# Reading a nanobody interface, one mutant at a time

The target is a bacterial protein containing a MIP18 family-like domain.

Target sequence: MELKEKVAQALTQVIDPETSLDVMRMRLVTDLNVTDDGVVSLTFIPSSPVCPLGFQLAISIQEAIKRVEGVKDIKIDVKNFVYAEQVKMALEQNK

The binder is a nanobody, with variable loops CDR1, CDR2 and CDR3 on a supporting framework.

Starting design: QVQLQESGGGLVQAGGSLRLSCAASGTTISDDAVGWYRQAPGKEREFVATIFPGGSTIYADSVKGRFTISRDNAKNTVYLQMNSLKPEDTAVYYCAVVRVLDPREARTETYWGQGTQVTVSS

This is the structural model for those sequences.
């Protein structure tokens, strides 16, 4: 299984507790890319700009990717979210 | 105009506790995300904890189980209860308020306090 498929599979484990659907099925993750060097990039777009779980979901997304063997770096952009700046700071801190 | 006043910092021995306060004026903090951040000398500012509208909370891994963020809406004040303090918790602690200006456009403003020093001795 290629690394991108392993990352996508790991993201199906990240469940939104309000919907009981994973973040991939809800289409909250876009532009997923994994380089040959193991750099994962993606864009997280919460279901609304004021989503109360958006911060927690972004953290959970990064944690799920970190557990995948072969990942060397993670770059998560956050769009259309009122707390995007704060989330990006927290994500960088917890790499 | 939003103003934030941090207090409660000081010198404490390892294993001790402190409670930081962030009193706000010019905004109703129950409508805002309010967070604590810290910066040690020579290091970048780091996230500590945030409380969101509706009361949900998020903590940095390094402080989970030791720190508790809470909000008193009647006093328009956010607290950080810091227990089991360690020398690595030594930093200037800042509170920040994220005020939503336009939820449809995800437009916000962030206001920072001036900080309060926390020093944890061995």
């Amino acid at each position: 299984m290629e690394l991108k498929e392993k990352v996508a599979q790991a993201l199906t484990q990240v469940i939104d507790p309000e919907t009981s659907l994973d973040v991939m099925r809800m289409r909250l993750v876009t532009d997923l890319n994994v380089t040959d060097d193991g750099v994962v990039s993606l864009t997280f777009i919460p279901s609304s700009p004021v989503c109360p779980l958006g911060f927690q979901l972004a953290i959970s997304i990064q944690e799920a990717i970190k557990r995948v063997e072969g990942v060397k770096d993670i770059k998560i952009d956050v769009k259309n979210f009122v707390y995007a700046e704060q989330v990006k700071m927290a994500l960088e801190q917890n790499k | 105009q939003v103003q934030l006043q941090e207090s409660g910092g000081g010198l404490v021995q390892a294993g001790g506790s402190l409670r930081l306060s962030c009193a706000a004026s010019g905004t109703t903090i129950s409508d805002d995300a309010v967070g604590w951040y810290r910066q040690a000398p020579g290091k970048e500012r780091e996230f500590v904890a945030t409380i969101f509208p509706g009361g949900s909370t998020i903590y940095a891994d390094s402080v989970k189980g030791r720190f508790t963020i809470s909000r008193d809406n009647a006093k328009n004040t956010v607290y950080l209860q810091m227990n089991s303090l360690k020398p690595e918790d030594t930093a200037v602690y800042y509170c920040a308020v994220v005020r939503v200006l336009d939820p449809r456009e995800a437009r916000t403003e962030t206001y920072w306090g001036q900080g309060t020093q926390v020093t944890v001795s061995s």

The starting site includes the target's helical residues F55, Q56, Q86, M89, A90 and Q93, and a loop running from N80 to Y83. Numbering is sequential along each chain and follows no antibody scheme.

Every structure and outcome here is computed, and none has been tested experimentally. Mutations are always in the binder, and each mutant is compared with the parent, the best design up to that point.

## 1. P103->A

Problem: P103 in CDR3 only grazes the target's P49 and V50. If the P103->A mutant were made, would it be predicted to lose grip on the target?

Solution: No, its predicted grip tightens, and it becomes the parent. Alanine keeps those light contacts and also brushes the target's V82, while the binder's F52 gains packing on the target's P52. Removing proline's ring may let the loop settle more comfortably.

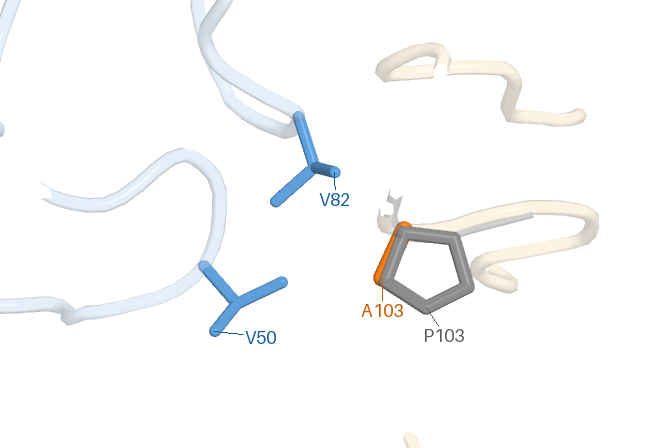
P103->A near the target's V50 and V82, with the old side chain gray, the new one orange and target residues blue. Only one of the repeated predictions is pictured each time, with dashes for its possible hydrogen bonds; a bond that most other predictions lack is treated as absent in the text.

## 2. V100->N

Problem: V100 in CDR3 packs against the target's V82. Is V100->N expected to bind worse?

Solution: Yes, far worse in the prediction. Asparagine still reaches V82, but the binder's F52 loses the target's P52. A polar amide is probably a poor partner for a valine, which offers it no side-chain hydrogen bond.

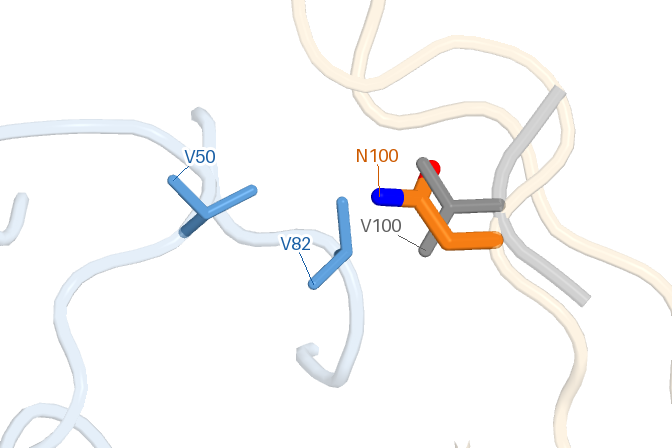
V100->N with the target's V50 and V82.

## 3. I58->L/V98->Q/A106->R

Problem: I58 in CDR2 rests on the target's F55 and Q56. In CDR3, V98 meets the target's Y83 and Q86, and A106 lies against its N80, F81 and V82. Does I58->L/V98->Q/A106->R disrupt the modelled association?

Solution: Yes, severely, and no reliable binding arrangement emerges. Longer, polar side chains at 98 and 106 may crowd the target, but the blame cannot be assigned to one mutation.

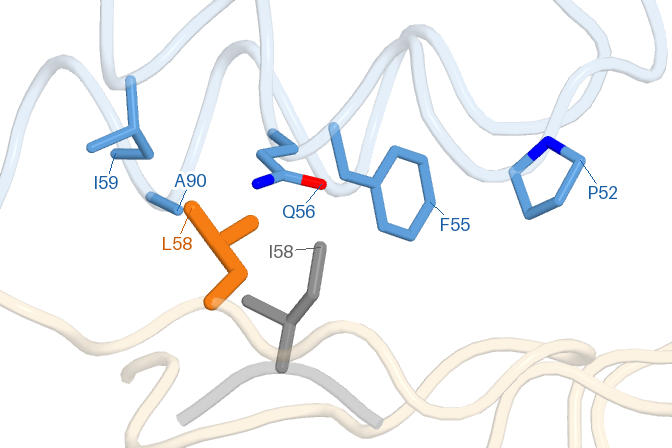
I58->L with the target's P52, F55, Q56, I59 and A90.

## 4. P53->L

Problem: P53 in CDR2 just brushes the target's Y83. Would P53->L lose grip in the model?

Solution: Yes, its predicted grip loosens greatly. Leucine makes the same faint contact, and the neighboring binder residue F52 comes off the target's P52. Proline may matter here because it shapes the loop.

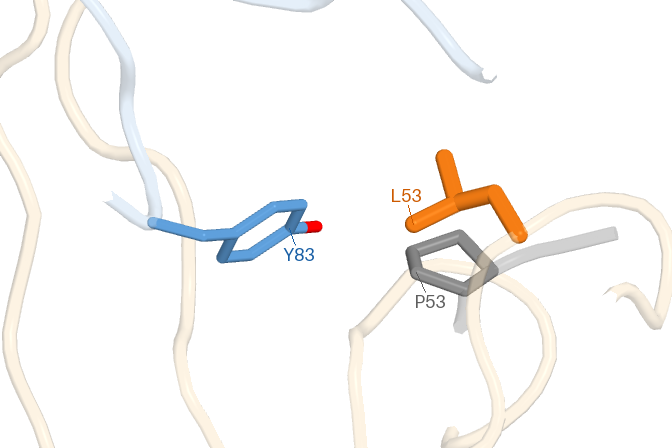
P53->L beside the target's Y83.

## 5. T28->I/V98->K/A103->S

Problem: T28 in CDR1 has no lasting target contact, V98 packs on the target's Y83 and Q86, and A103 skims its P49, V50 and V82. Is T28->I/V98->K/A103->S predicted to bind worse?

Solution: Yes, much worse by the prediction. K98 keeps the packing and adds a salt bridge to the target's E85 and a hydrogen bond to its Q86. I28 still makes no steady contact, and S103 loses the target's V82. The binder's F47, F52 and I58 lose the target's F55, P52 and Q56, respectively. The new polar bonds apparently fail to make up for the lost packing, though no one mutation is shown to be responsible.

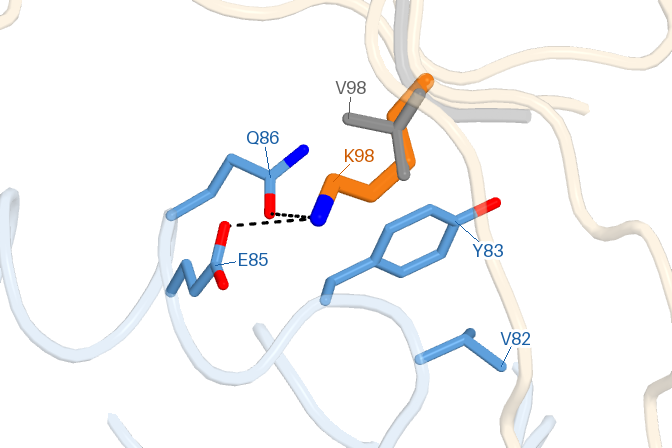
V98->K with the target's V82, Y83, E85 and Q86.

## 6. F52->A/I58->V/A103->T

Problem: F52 in CDR2 covers the target's P52, F55 and Y83. I58 sits on the target's F55 and Q56, and A103 lightly touches its P49, V50 and V82. Does F52->A/I58->V/A103->T disrupt the computed association?

Solution: Yes, the computed association suffers badly, and the binder cannot be placed with confidence. Shrinking both CDR2 side chains plausibly strips hydrophobic cover from the target's F55, although T103 may contribute.

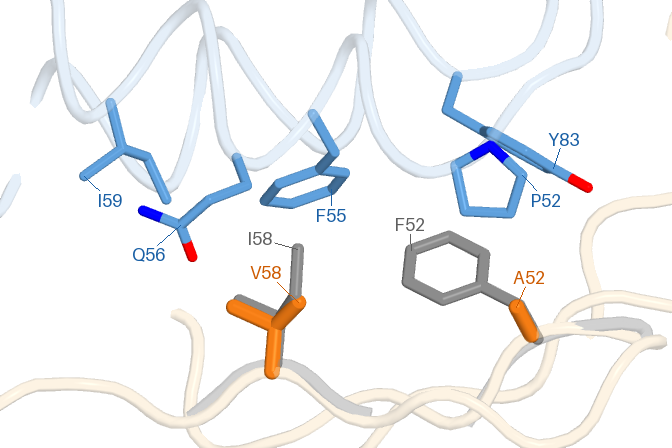
F52->A and I58->V, laid onto the parent's pose, with the target's P52, F55, Q56, I59 and Y83.

## 7. A33->Y/F52->L/T108->A

Problem: A33 in CDR1 packs on the target's Y83, F52 on its P52, F55 and Y83, and T108 in CDR3 on its V82. If this mutant were made, would its modelled grip loosen?

Solution: No, the modelled grip tightens, and this is the new parent, with A103 retained. Y33 spans the target's F55, Y83 and Q86, L52 keeps only F55, and A108 stays on V82.

Elsewhere, the binder's T50 gains the target's F55, and the backbone of the binder's Y59 hydrogen-bonds to the target's N94. The binder's F47 leaves F55 and trades its backbone hydrogen bond to the target's Q93 for packing, while I58 loses the target's Q56. The smaller leucine may make room for tyrosine to meet the target's aromatic rings, but the credit belongs to the combination.

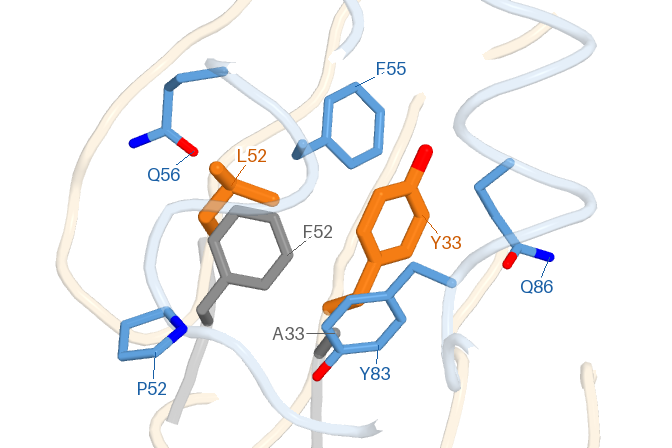
F52->L and A33->Y with the target's P52, F55, Q56, Y83 and Q86.

## 8. L52->P/I58->P/Y59->L

Problem: In CDR2, L52 packs on the target's F55, I58 on its F55 and I59, and Y59 makes a backbone hydrogen bond to its N94. Is L52->P/I58->P/Y59->L expected to bind worse?

Solution: Yes, predicted binding is far worse. The proline at 52 only grazes the target's P52, the one at 58 keeps just F55, and L59 has no steady contact. The binder's V100 gains the target's V50, but its D61 loses a salt bridge to the target's K66. The prolines, which restrict the backbone and lack an amide hydrogen, may distort CDR2.

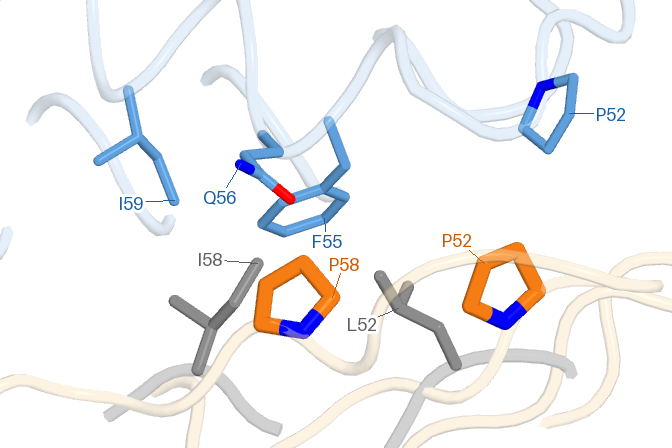
I58->P and L52->P with the target's P52, F55, Q56 and I59.

## 9. Y33->H/S56->Q/V98->L

Problem: Y33 lies against the target's F55, Y83 and Q86, S56 in CDR2 grazes its Q56, and V98 packs on its Y83 and Q86. Does Y33->H/S56->Q/V98->L disrupt the predicted association?

Solution: Yes, strongly, leaving no dependable model of the complex. Positions 33 and 98 share target partners, so a smaller, more polar ring and a longer aliphatic chain could each upset that fit.

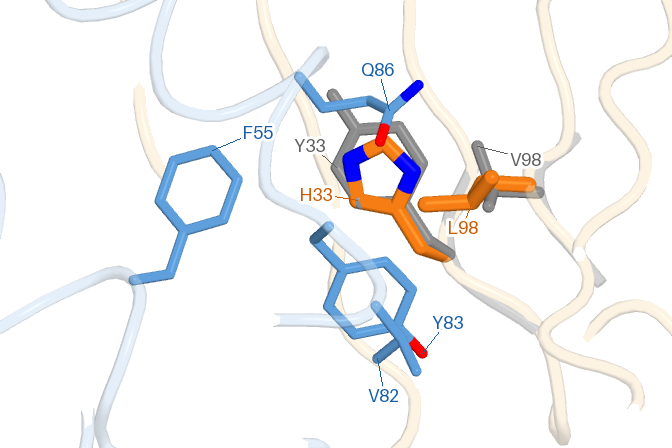
Y33->H and V98->L, laid onto the parent's pose, with the target's F55, V82, Y83 and Q86.

## 10. A106->P

Problem: A106 sits against the target's N80 and F81. Would A106->P be predicted to lose grip?

Solution: Yes, its predicted grip weakens sharply, and its placement becomes uncertain. This spot may need both a small side chain and an unconstrained backbone, which would also fit the earlier mutant carrying arginine here.

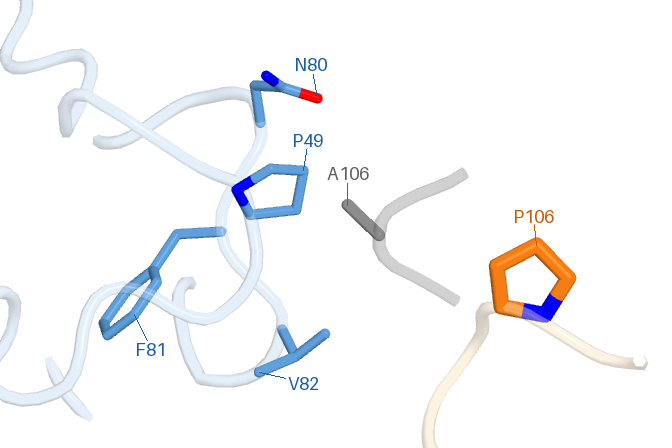
A106->P, laid onto the parent's pose, with the target's P49, N80, F81 and V82.

## 11. Y59->N

Problem: The binder's Y59 hydrogen-bonds through its backbone to the target's N94. Is Y59->N going to bind worse in the model?

Solution: Yes, modelled binding is worse. The backbone bond survives, so the contacts do not explain the decline. The tyrosine ring may support the nanobody's own structure.

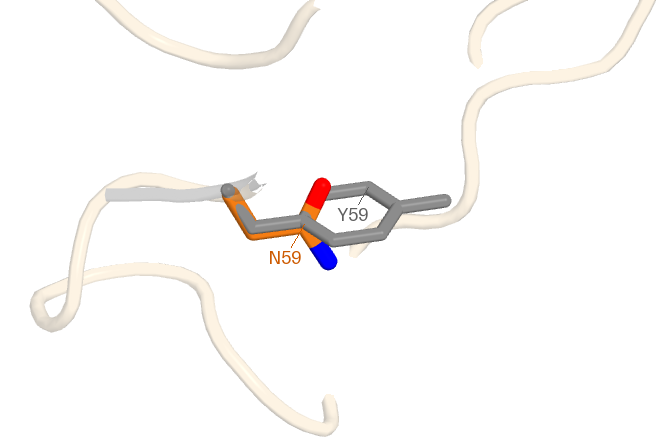
Y59->N, with no target residue close enough to be drawn.

## 12. S56->K/Y59->L/A108->F

Problem: The binder's S56 skims the target's Q56, Y59 bonds through its backbone to the target's N94, and A108 packs on the target's V82. Does S56->K/Y59->L/A108->F disrupt the modelled association?

Solution: Yes, drastically, with no convincing bound arrangement. Phenylalanine may be too large beside V82, but losing the binder's tyrosine or adding lysine could also matter.

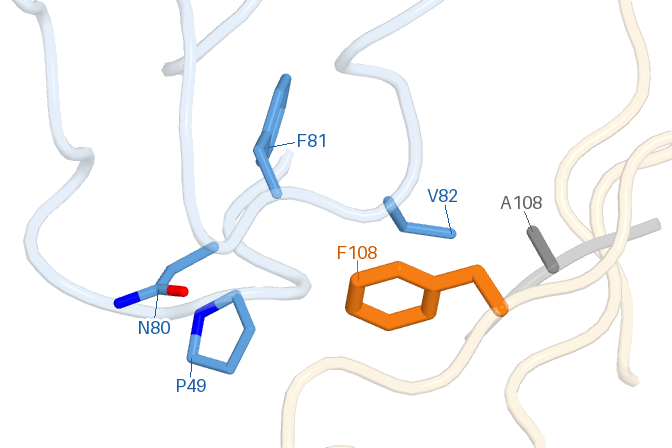
A108->F with the target's P49, N80, F81 and V82.

## 13. V98->L

Problem: V98 packs on the target's Y83 and Q86. If V98->L were made alone, would its computed grip loosen?

Solution: Yes, the computed grip loosens greatly, and the binder finds no reliable position. Leucine is still hydrophobic, so shape is the likely issue. Like the glutamine and lysine tried here, it is longer than valine and lacks the branch next to the backbone.

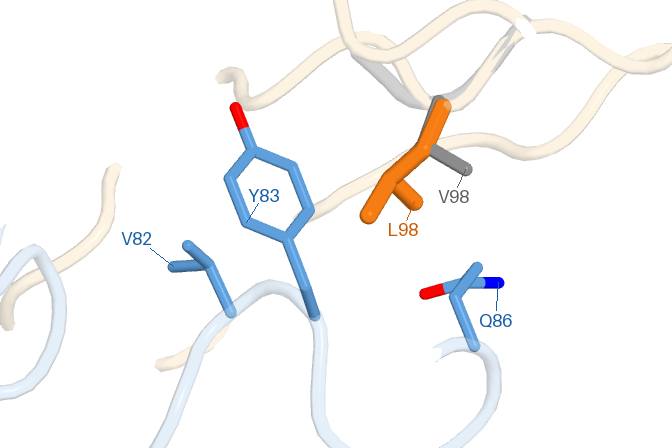
V98->L, laid onto the parent's pose, with the target's V82, Y83 and Q86.

## 14. R107->M/A108->I/T110->L

Problem: In CDR3, R107 grazes the target's V82, A108 packs on it, and T110 hydrogen-bonds to the target's Q86. Is R107->M/A108->I/T110->L expected to bind worse?

Solution: Yes, predicted binding is much worse, and the complex is not confidently modelled. Leucine lacks threonine's hydrogen-bonding hydroxyl, and isoleucine may crowd V82, but these effects cannot be separated from that of M107.

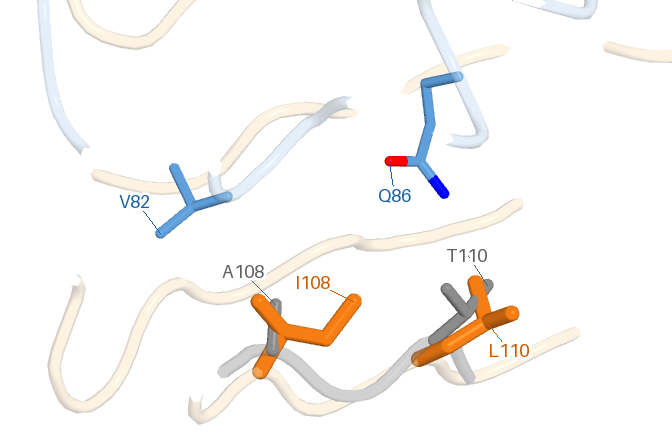
A108->I and T110->L, laid onto the parent's pose, with the target's V82 and Q86.

## 15. V100->F

Problem: V100 still rests on the target's V82. Does V100->F disrupt the predicted association?

Solution: Yes, heavily, and no trustworthy arrangement is found. Together with the asparagine result, this suggests that the position needs a side chain that is both nonpolar and compact.

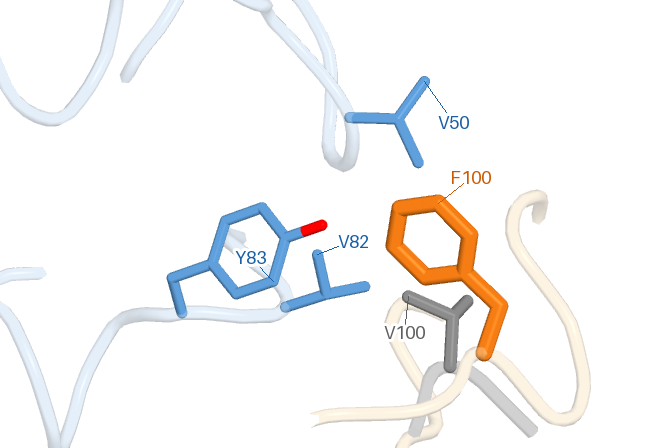
V100->F with the target's V50, V82 and Y83.

## 16. P53->I

Problem: P53 remains in slight contact with the target's Y83. Would P53->I lose grip in the model?

Solution: Yes, its modelled grip loosens. Isoleucine touches Y83 just as lightly, so the contacts offer no explanation. As with leucine, the cost may lie in losing proline's hold on the loop.

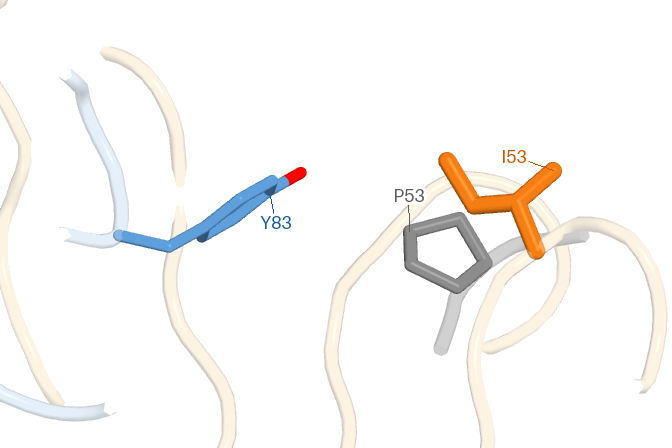
P53->I beside the target's Y83.

## What the target wants

The best design is mutant 7, which carries A33->Y/F52->L/P103->A/T108->A. It is predicted to bind far better than the start, with a confidently modelled interface.

Final design: QVQLQESGGGLVQAGGSLRLSCAASGTTISDDYVGWYRQAPGKEREFVATILPGGSTIYADSVKGRFTISRDNAKNTVYLQMNSLKPEDTAVYYCAVVRVLDAREARAETYWGQGTQVTVSS

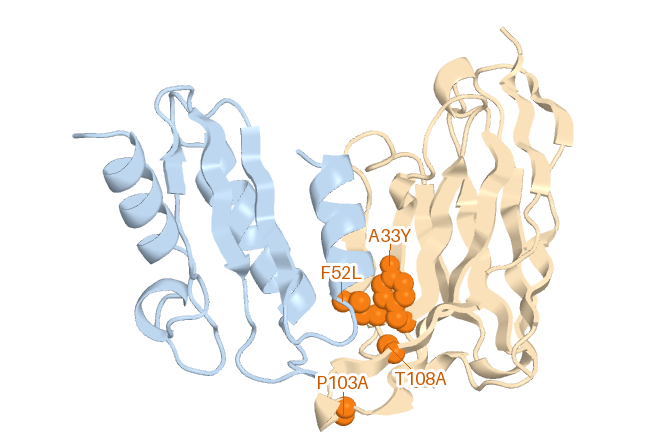
The whole final complex, with the target pale blue, the binder pale orange and side chains that differ from the start as orange spheres.

The predictions favor hydrophobic cover over the target's F55 and Y83. The binder's Y33 spans both, T50, L52 and I58 gather on F55, and a short, branched V98 fits against Y83 and Q86.

Along the target's N80 to V82 loop, they favor compact nonpolar side chains: valine at binder position 100 and alanine at 106 and 108, with another alanine nearby at 103. They also favor keeping the binder's P53 and Y59, perhaps for structural support.

The binder's Y37, E46 and F47 extend the packing over the target's M89, A90 and Q93, though these framework positions are never varied. Polar links complete the modelled interface, from the binder's T110 to the target's Q86, from D61 to the target's K66, and from the backbones of Y59 and D61 to the target's N94.

The predictions disfavor longer side chains at binder position 98, an amide or aromatic ring at 100, and proline at 106. On the weaker evidence of combined mutations, they also argue against bulk at 108, prolines at 52 and 58, and gaining a salt bridge at the expense of packing.